Interviewer: Which surface of the target does this nanobody cover?

Designer: A largely hydrophobic patch of helix, loop and strand on an antibiotic biosynthesis monooxygenase from Pseudomonadota. All structures and outcomes here are computed rather than measured, and real binding may differ.

Interviewer: The target sequence is: MALHVIASLYLKPEHAEAAEAELRSMVAKTRTEPGNRRYDLFREQDGSPNLHLYEIYDDQAAFDAHLASPYFGEFRVKSADWFAAPPVIKVLSGIDVAE

The starting nanobody is: QVQLVESGGGLVQAGGSLRLSCAASGLDFSLYAMAWFRRAPGKEREFVAAINPYDGSTYYADSVKGRFTISRDHAKNTVSLQMNSLRPEDTAVYYCAAGQWPVESLIGRSDWYDYWGQGTRVTVSA

Computed backbone of the complex, before any changes:
């Protein structure tokens, strides 16, 4: 069963540009993962420094593989001081999802 | 410089209670998943309890559910583990850990936590 993930990153304003750049790199790498079906990055329209991702994986093992990747590990270390509030990660089952 | 310092360990008889505390400096607990792990003599480190920073959800190993309670105090930047109905098999060094990415499927894995205390010893006698 596909895993849907909504992630919200609440960045300090002074780190928002760097966070977006690192996440664009992660988007490119994540989309090459055999178990990743979608990895979309969003900013809010009102100029806030928050970034959001919508992700789809084949299953829990595919999501775990993404989290264990070296580039996610690097991002985790680099971003340690970037957040104004804790990241929010919601792992979801689809009810009515377009194909 | 991040430091996590555990306290409150000691010797206690079976059926007794202890309260462990973990004080942090150099990090804000409101931004981290906080967890307790333990290592019994001759065994690998095992998950005990965790608390999620964004919604306060708590997670427990099956062996401690109903007996242990994790809580945090934002004003003091501390996390605590209330341990009731202690058993000899609870004897271990207890470690506080902090991790920034509160992913439920990985919250029990020791390699998911970035910062660790040095541990406090709990001995439960029969």
């Amino acid at each position: 069963m596909a895993l849907h993930v909504i992630a919200s990153l609440y960045l300090k304003p002074e780190h928002a540009e760097a966070a977006e750049a690192e996440l664009r790199s992660m988007v490119a790498k994540t989309r090459t993962e055999p178990g990743n079906r979608r990895y979309d990055l969003f900013r809010e329209q009102d100029g806030s420094p928050n970034l959001h991702l919508y992700e789809i994986y084949d299953d829990q093992a595919a999501f775990d593989a993404h989290l264990a990747s070296p580039y996610f590990g690097e991002f985790r270390v680099k971003s340690a001081d970037w957040f104004a509030a804790p990241p929010v990660i919601k792992v979801l089952s689809g009810i009515d999802v377009a194909e | 410089q991040v430091q996590l310092v555990e306290s409150g360990g000691g010797l206690v008889q079976a059926g007794g209670s202890l309260r462990l505390s973990c004080a942090a400096s150099g990090l804000d607990f409101s931004l981290y998943a906080m967890a307790w792990f333990r290592r019994a003599p001759g065994k690998e480190r095992e998950f005990v309890a965790a608390i999620n920073p964004y919604d306060g959800s708590t997670y427990y190993a099956d062996s401690v559910k109903g007996r242990f309670t994790i809580s945090r105090d934002h004003a003091k930047n501390t996390v605590s583990l209330q341990m009731n109905s202690l058993r000899p098999e609870d004897t271990a060094v207890y470690y506080c850990a902090a991790g920034q990415w509160p992913v439920e499927s990985l919250i029990g894995r020791s390699d998911w936590y970035d910062y660790w205390g040095q541990g406090t010893r709990v001995t439960v006698s029969a």

Numbering runs sequentially along each chain. In the binder's CDR3 loop, Trp101 nestles among target Leu9, Phe72, Phe75, Arg76, Phe83, Pro87 and Ile89. Would you expect p.Trp101Arg to destabilise the complex?

Designer: Yes, the complex is likely destabilised, so the starting design remains the running best. No reliable binding pose emerges, probably because a charged side chain suits this greasy pocket poorly.

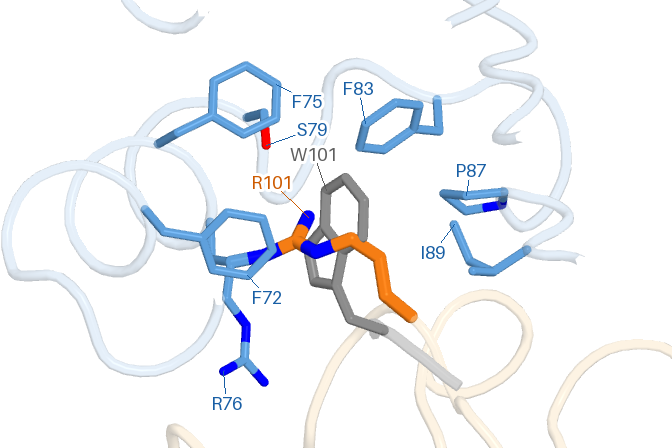
The p.Trp101Arg swap, old side chain gray and new orange, with target residues including Phe75, Arg76 and Phe83 in blue. Dashes in these pictures mark polar contacts in a single prediction; the text counts only contacts that most of the models share.

Interviewer: Gly99, in CDR3, has no stable target contact. How does p.Gly99Gln change affinity?

Designer: It probably raises it greatly, and the swap is kept. Gln99 only grazes target Arg76, while binder Tyr54, Ser105 and Trp112 lose hydrogen bonds to the target, so the contacts don't explain the gain.

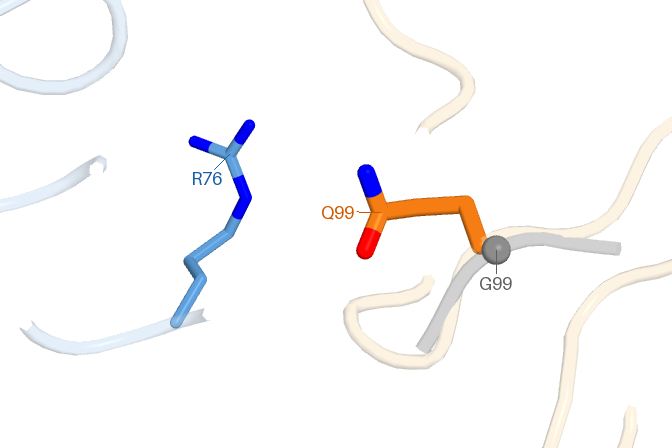
The p.Gly99Gln swap with target Arg76.

Interviewer: Pro53, in CDR2, rests on target Pro86. Does p.Pro53Leu bring stronger binding than the running best?

Designer: No, predicted binding is about the same, so proline stays. Leu53 makes no lasting contact. Binder Leu31 gains target Phe83, while binder Tyr54 and Leu106 lose target Val88 and Leu67 respectively. The proline's contact seems dispensable.

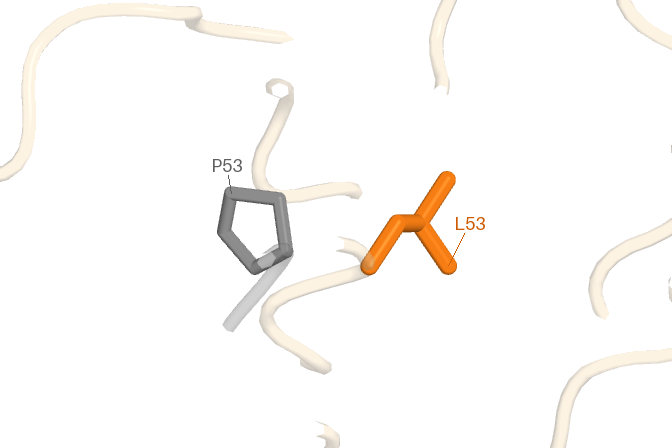
The p.Pro53Leu swap, with the old binder laid onto the new pose.

Interviewer: The next step combines p.Ser30Tyr, p.Tyr54Ile, p.Gln100Ile and p.Trp101Glu. CDR1's Ser30 brushes target Pro86, and CDR2's Tyr54 lies against Pro86 and Val88. In CDR3, Gln100 hydrogen-bonds to the target's Ala80 backbone and touches Ala80 and Phe83, while Trp101 fills the pocket. Would you expect destabilisation?

Designer: Yes, likely severe, and the set is dropped. The binder has no credible placement. Burying glutamate is a plausible cause, but no swap can be singled out.

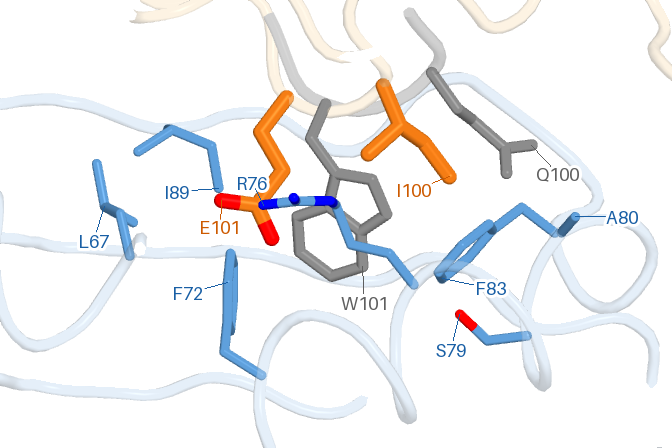
The p.Trp101Glu and p.Gln100Ile swaps with target Phe72, Arg76, Ala80 and Phe83.

Interviewer: How does p.Trp101Ile, replacing the ring among the target's phenylalanines, change affinity?

Designer: It probably lowers it, so tryptophan stays. Ile101 touches only target Arg76, and binder Val103 loses target Ile89. A short, branched side chain apparently cannot fill the pocket, however hydrophobic it is.

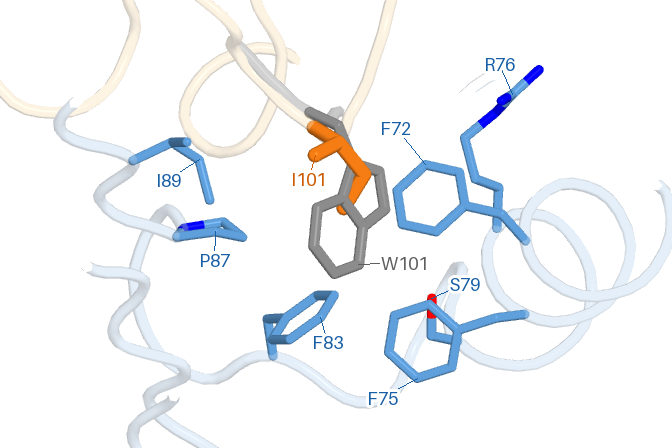
The p.Trp101Ile swap with target Phe75, Arg76, Phe83 and Ile89.

Interviewer: Binder Gln100 holds target Ala80 and Phe83. Does p.Gln100Tyr bring stronger binding?

Designer: No, predicted binding weakens sharply, and glutamine stays. No trustworthy pose results. A rigid, bulky ring may be unable to reproduce the fit and backbone hydrogen bond of the slimmer glutamine.

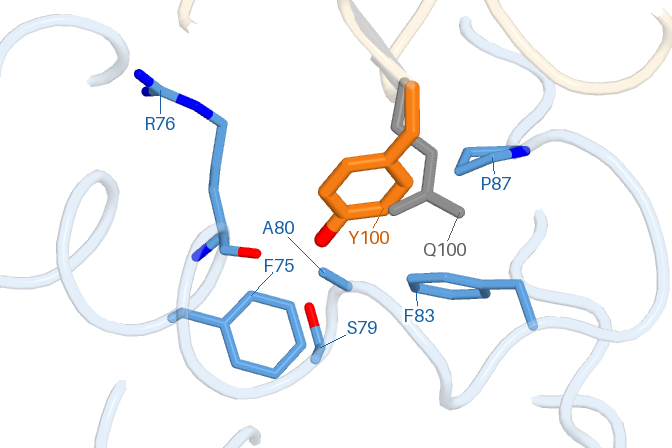
The p.Gln100Tyr variant laid onto the earlier pose, with target Ser79, Ala80 and Phe83.

Interviewer: Now come p.Pro53Leu, p.Trp101Phe, p.Pro102Phe and p.Val103Ile together. Pro53 meets target Pro86, and Trp101 occupies the pocket. Further along CDR3, Pro102 meets target Pro87, and Val103 meets target Phe63, Leu67 and Ile89. How does affinity change?

Designer: It probably rises, and all four swaps enter the running best. Phe101 sits against target Phe75, Arg76, Phe83, Pro87 and Ile89, and Ile103 against target Leu67 and Ile89. Phe102 skims that same Ile89, while Leu53 has no steady partner. Binder Tyr54 loses target Val88, and Gln100 its packing against target Ala80. The loop may fit better overall, but the credit belongs to the group.

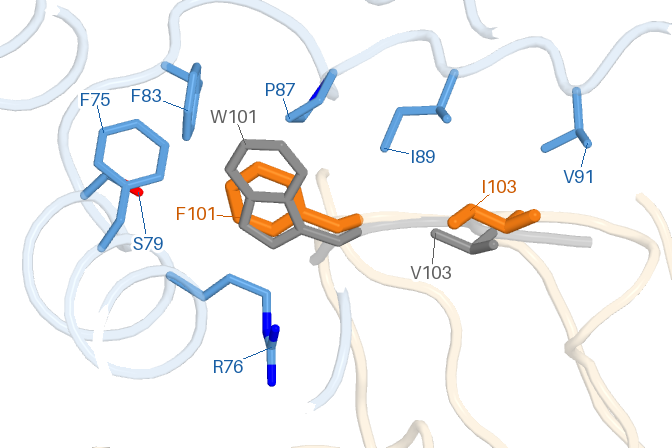
The p.Trp101Phe and p.Val103Ile swaps with target Phe75, Phe83, Ile89 and Val91.

Interviewer: With binder Ile103 against target Leu67 and Ile89, would you expect p.Ile103Trp to destabilise the complex?

Designer: Yes, likely by a lot, so isoleucine stays. Tryptophan keeps those partners and adds target Phe63 and Val91, and binder Gln100 regains its packing on target Ala80. The contacts don't explain the loss, though the bulk may strain the loop.

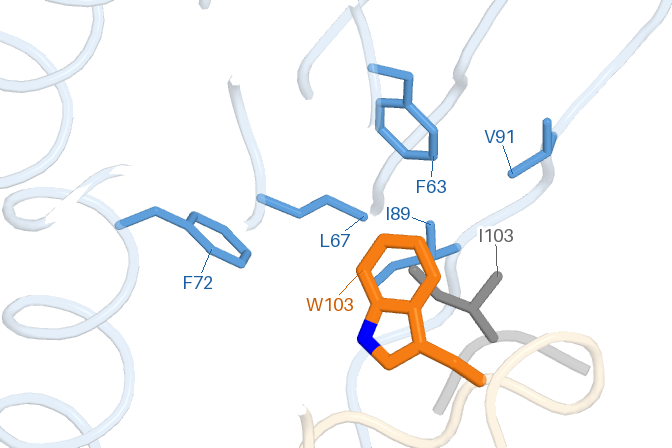
The p.Ile103Trp swap with target Phe63, Leu67, Ile89 and Val91.

Interviewer: Next are p.Leu27Phe, p.Tyr54Val, p.Phe102Met and p.Asp114Thr. CDR1's Leu27 has no regular partner, Tyr54 touches target Pro86, Phe102 grazes target Ile89, and CDR3's Asp114 forms a salt bridge with target Arg76. Does stronger binding result?

Designer: No, modelled binding is far weaker, and none is kept. There is no dependable pose. Removing the charge that pairs with Arg76 could contribute, though this step doesn't isolate it.

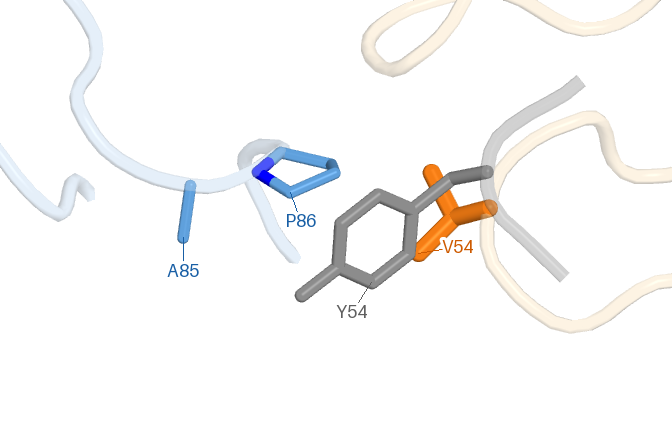
The p.Tyr54Val swap with target Ala85 and Pro86.

Interviewer: Binder Phe101 contacts target Phe75, Arg76, Phe83, Pro87 and Ile89. Would the reversal p.Phe101Trp destabilise the complex?

Designer: No, stability likely stays about the same, and phenylalanine remains. Tryptophan also reaches target Leu9 and Phe72, to no evident benefit. Either aromatic side chain seems to fill the pocket adequately.

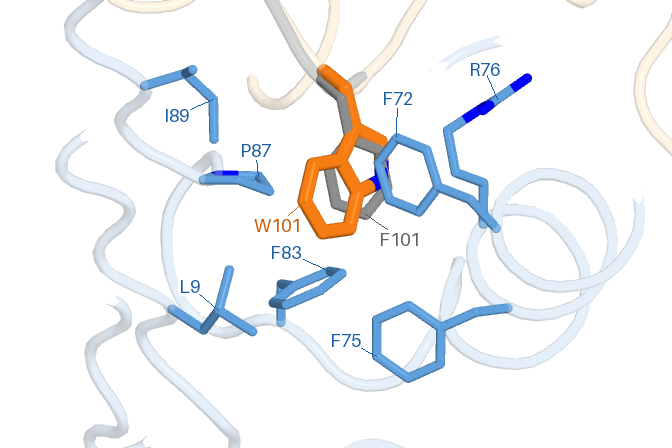
The p.Phe101Trp swap with target Leu9, Phe72, Phe75 and Phe83.

Interviewer: How does p.Phe101Ile, in that same pocket, change affinity?

Designer: It probably lowers it, and is set aside. Isoleucine retains only target Arg76 and Ile89. As before, it seems too short to engage the pocket's aromatic lining.

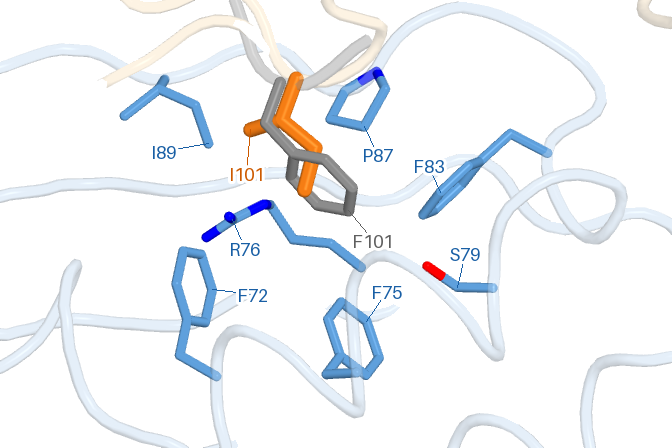
The p.Phe101Ile swap with target Phe75, Arg76, Phe83 and Ile89.

Interviewer: Does p.Phe101Met, trading that ring for a flexible chain, bring stronger binding?

Designer: No, binding is expected to weaken, so phenylalanine stays. Methionine keeps all the ring's partners and adds target Phe72. That suggests reach is insufficient, and that a flat, rigid aromatic face matters.

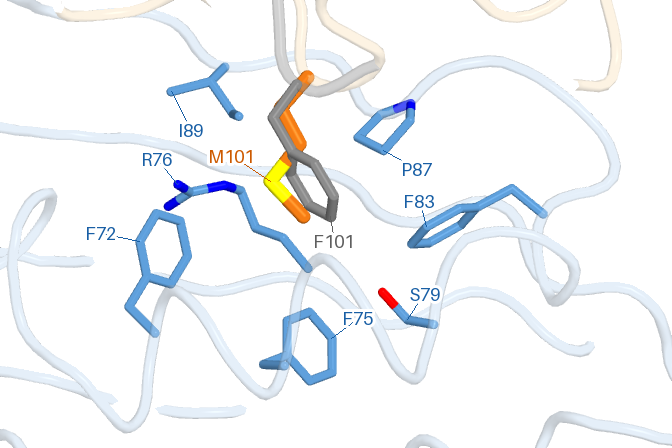
The p.Phe101Met swap with target Phe72, Phe75 and Phe83.

Interviewer: Consider p.Leu27Tyr, p.Leu31Asp, p.Tyr54Phe and p.Asp114Lys. Leu27 lacks a steady contact, while its CDR1 neighbour Leu31 covers target Phe83, Ala85 and Pro86. Tyr54 meets target Pro86, and Asp114 pairs with target Arg76. Would these destabilise the complex?

Designer: Yes, likely severely, and all are discarded. No convincing pose remains. Aspartate on a nonpolar patch and lysine facing arginine both look unfavourable, but their effects can't be separated from the rest.

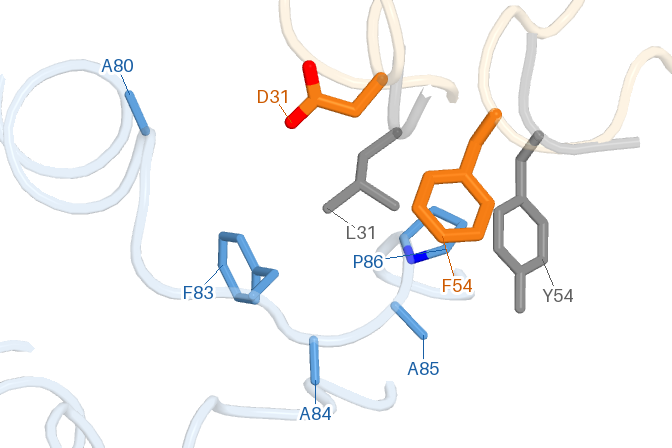
The p.Leu31Asp and p.Tyr54Phe swaps with target Phe83, Ala85 and Pro86.

Interviewer: Binder Leu31 still covers target Phe83, Ala85 and Pro86. How does p.Leu31Met change affinity?

Designer: It probably raises it, giving a new running best. The partners are unchanged, so they offer no explanation. Perhaps unbranched methionine moulds itself more closely to this target loop.

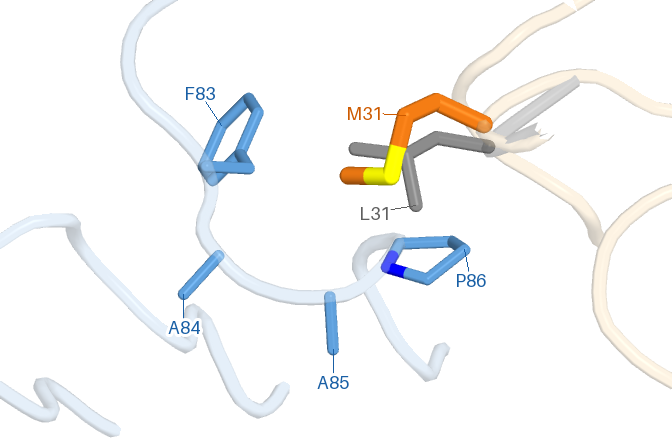
The p.Leu31Met swap with target Phe83, Ala84, Ala85 and Pro86.

Interviewer: Gly108, in CDR3, makes no persistent target contact. Does p.Gly108Tyr bring stronger binding than the running best?

Designer: No, predicted binding weakens greatly, and glycine stays. Tyrosine finds no stable partner either, and binder Ile103 loses a contact it has in the running best, with target Phe63. Glycine may permit a loop shape that tyrosine disrupts.

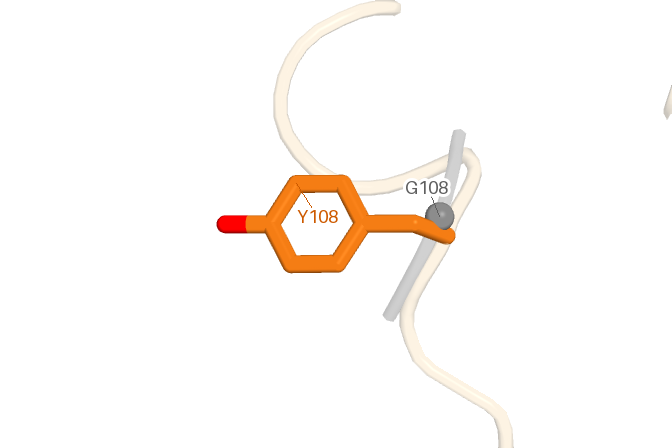
The p.Gly108Tyr swap, with no target residue near enough to draw.

Interviewer: Binder Gln99 only brushes target Arg76. Would you expect p.Gln99Met to destabilise the complex?

Designer: Yes, it is likely much less stable, so glutamine stays. Met99 has no lasting contact. Binder Gln100 loses its hydrogen bond to target Ala80 and its packing against Phe83, and binder Ile103 loses target Phe63. Since glycine also fares far worse, the polar amide may help organise CDR3.

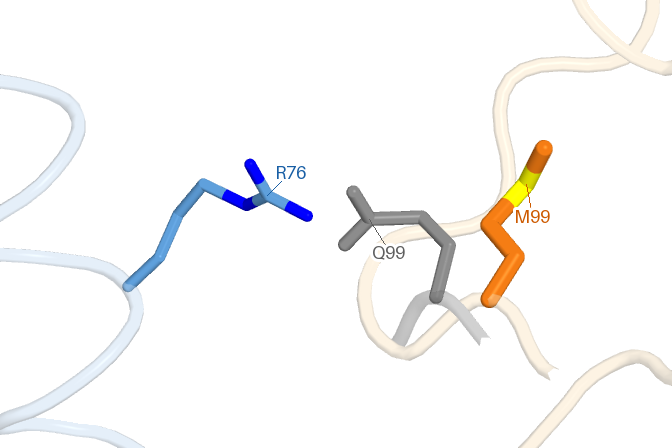
The p.Gln99Met swap with target Arg76.

Interviewer: Take p.Met31Ser, p.Leu53Trp, p.Phe102Leu and p.Trp112Phe. Met31 covers target Phe83, Ala85 and Pro86, Leu53 has no steady partner, and Phe102 skims target Pro87 and Ile89. CDR3's Trp112 lies on target Leu67, Phe72 and Arg76. How does affinity change?

Designer: It probably falls steeply, and the running best stands. Ser31 loses target Phe83, Phe112 keeps only target Leu67, Leu102 grazes target Ile89, and Trp53 stays unengaged. Ile103 also loses target Phe63. Binder Leu27 gains target Asp81, and binder Tyr32 and Gln100 gain hydrogen bonds to the target backbone at Ala80 and Ser79 respectively. Lost hydrophobic packing may outweigh those gains, though no single swap can be blamed.

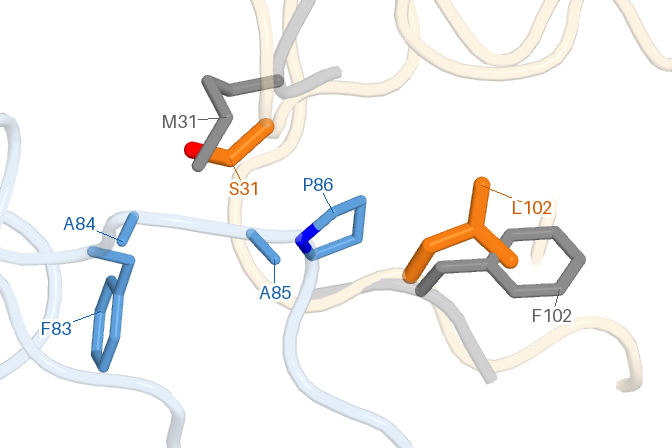
The p.Met31Ser and p.Phe102Leu swaps with target Phe83, Ala85 and Pro86.

Interviewer: Which design is best overall?

Designer: The one carrying p.Leu31Met, p.Pro53Leu, p.Gly99Gln, p.Trp101Phe, p.Pro102Phe and p.Val103Ile. It is predicted to bind far better than the start, with a confidently modelled interface.

Its sequence is: QVQLVESGGGLVQAGGSLRLSCAASGLDFSMYAMAWFRRAPGKEREFVAAINLYDGSTYYADSVKGRFTISRDHAKNTVSLQMNSLRPEDTAVYYCAAQQFFIESLIGRSDWYDYWGQGTRVTVSA

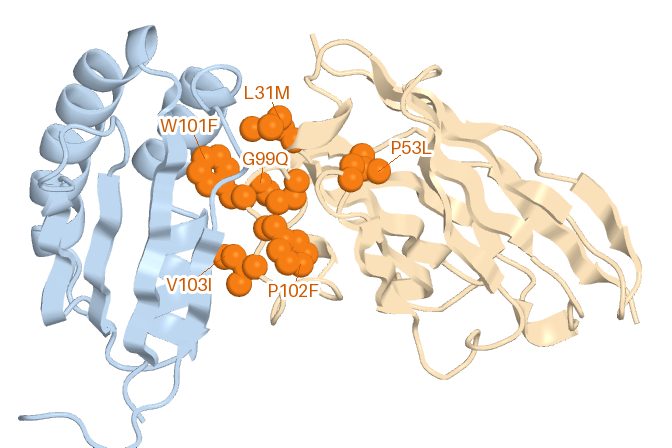
The whole final complex, target pale blue and binder pale orange, with side chains that differ from the start as orange spheres.

Interviewer: What does this target want from a binder?

Designer: The predictions favour phenylalanine or tryptophan at binder position 101, in the pocket around target Phe75 and Phe83. Around it, they favour methionine at 31 on the target's Phe83–Pro86 loop, a modest aliphatic side chain at 103 by target Ile89, and glutamine at 100 bonding to the target's Ala80 backbone. Binder Gln99 and Gly108 seem to matter through loop shape.

The modelled interface also rests on binder Tyr54 and Trp112, and on salt bridges from binder Asp114 to target Arg76 and binder Arg109 to target Asp64, though no step isolates these. The predictions argue against charged or non-aromatic residues at 101, large rings at 100, 103 or 108, and methionine or glycine at 99.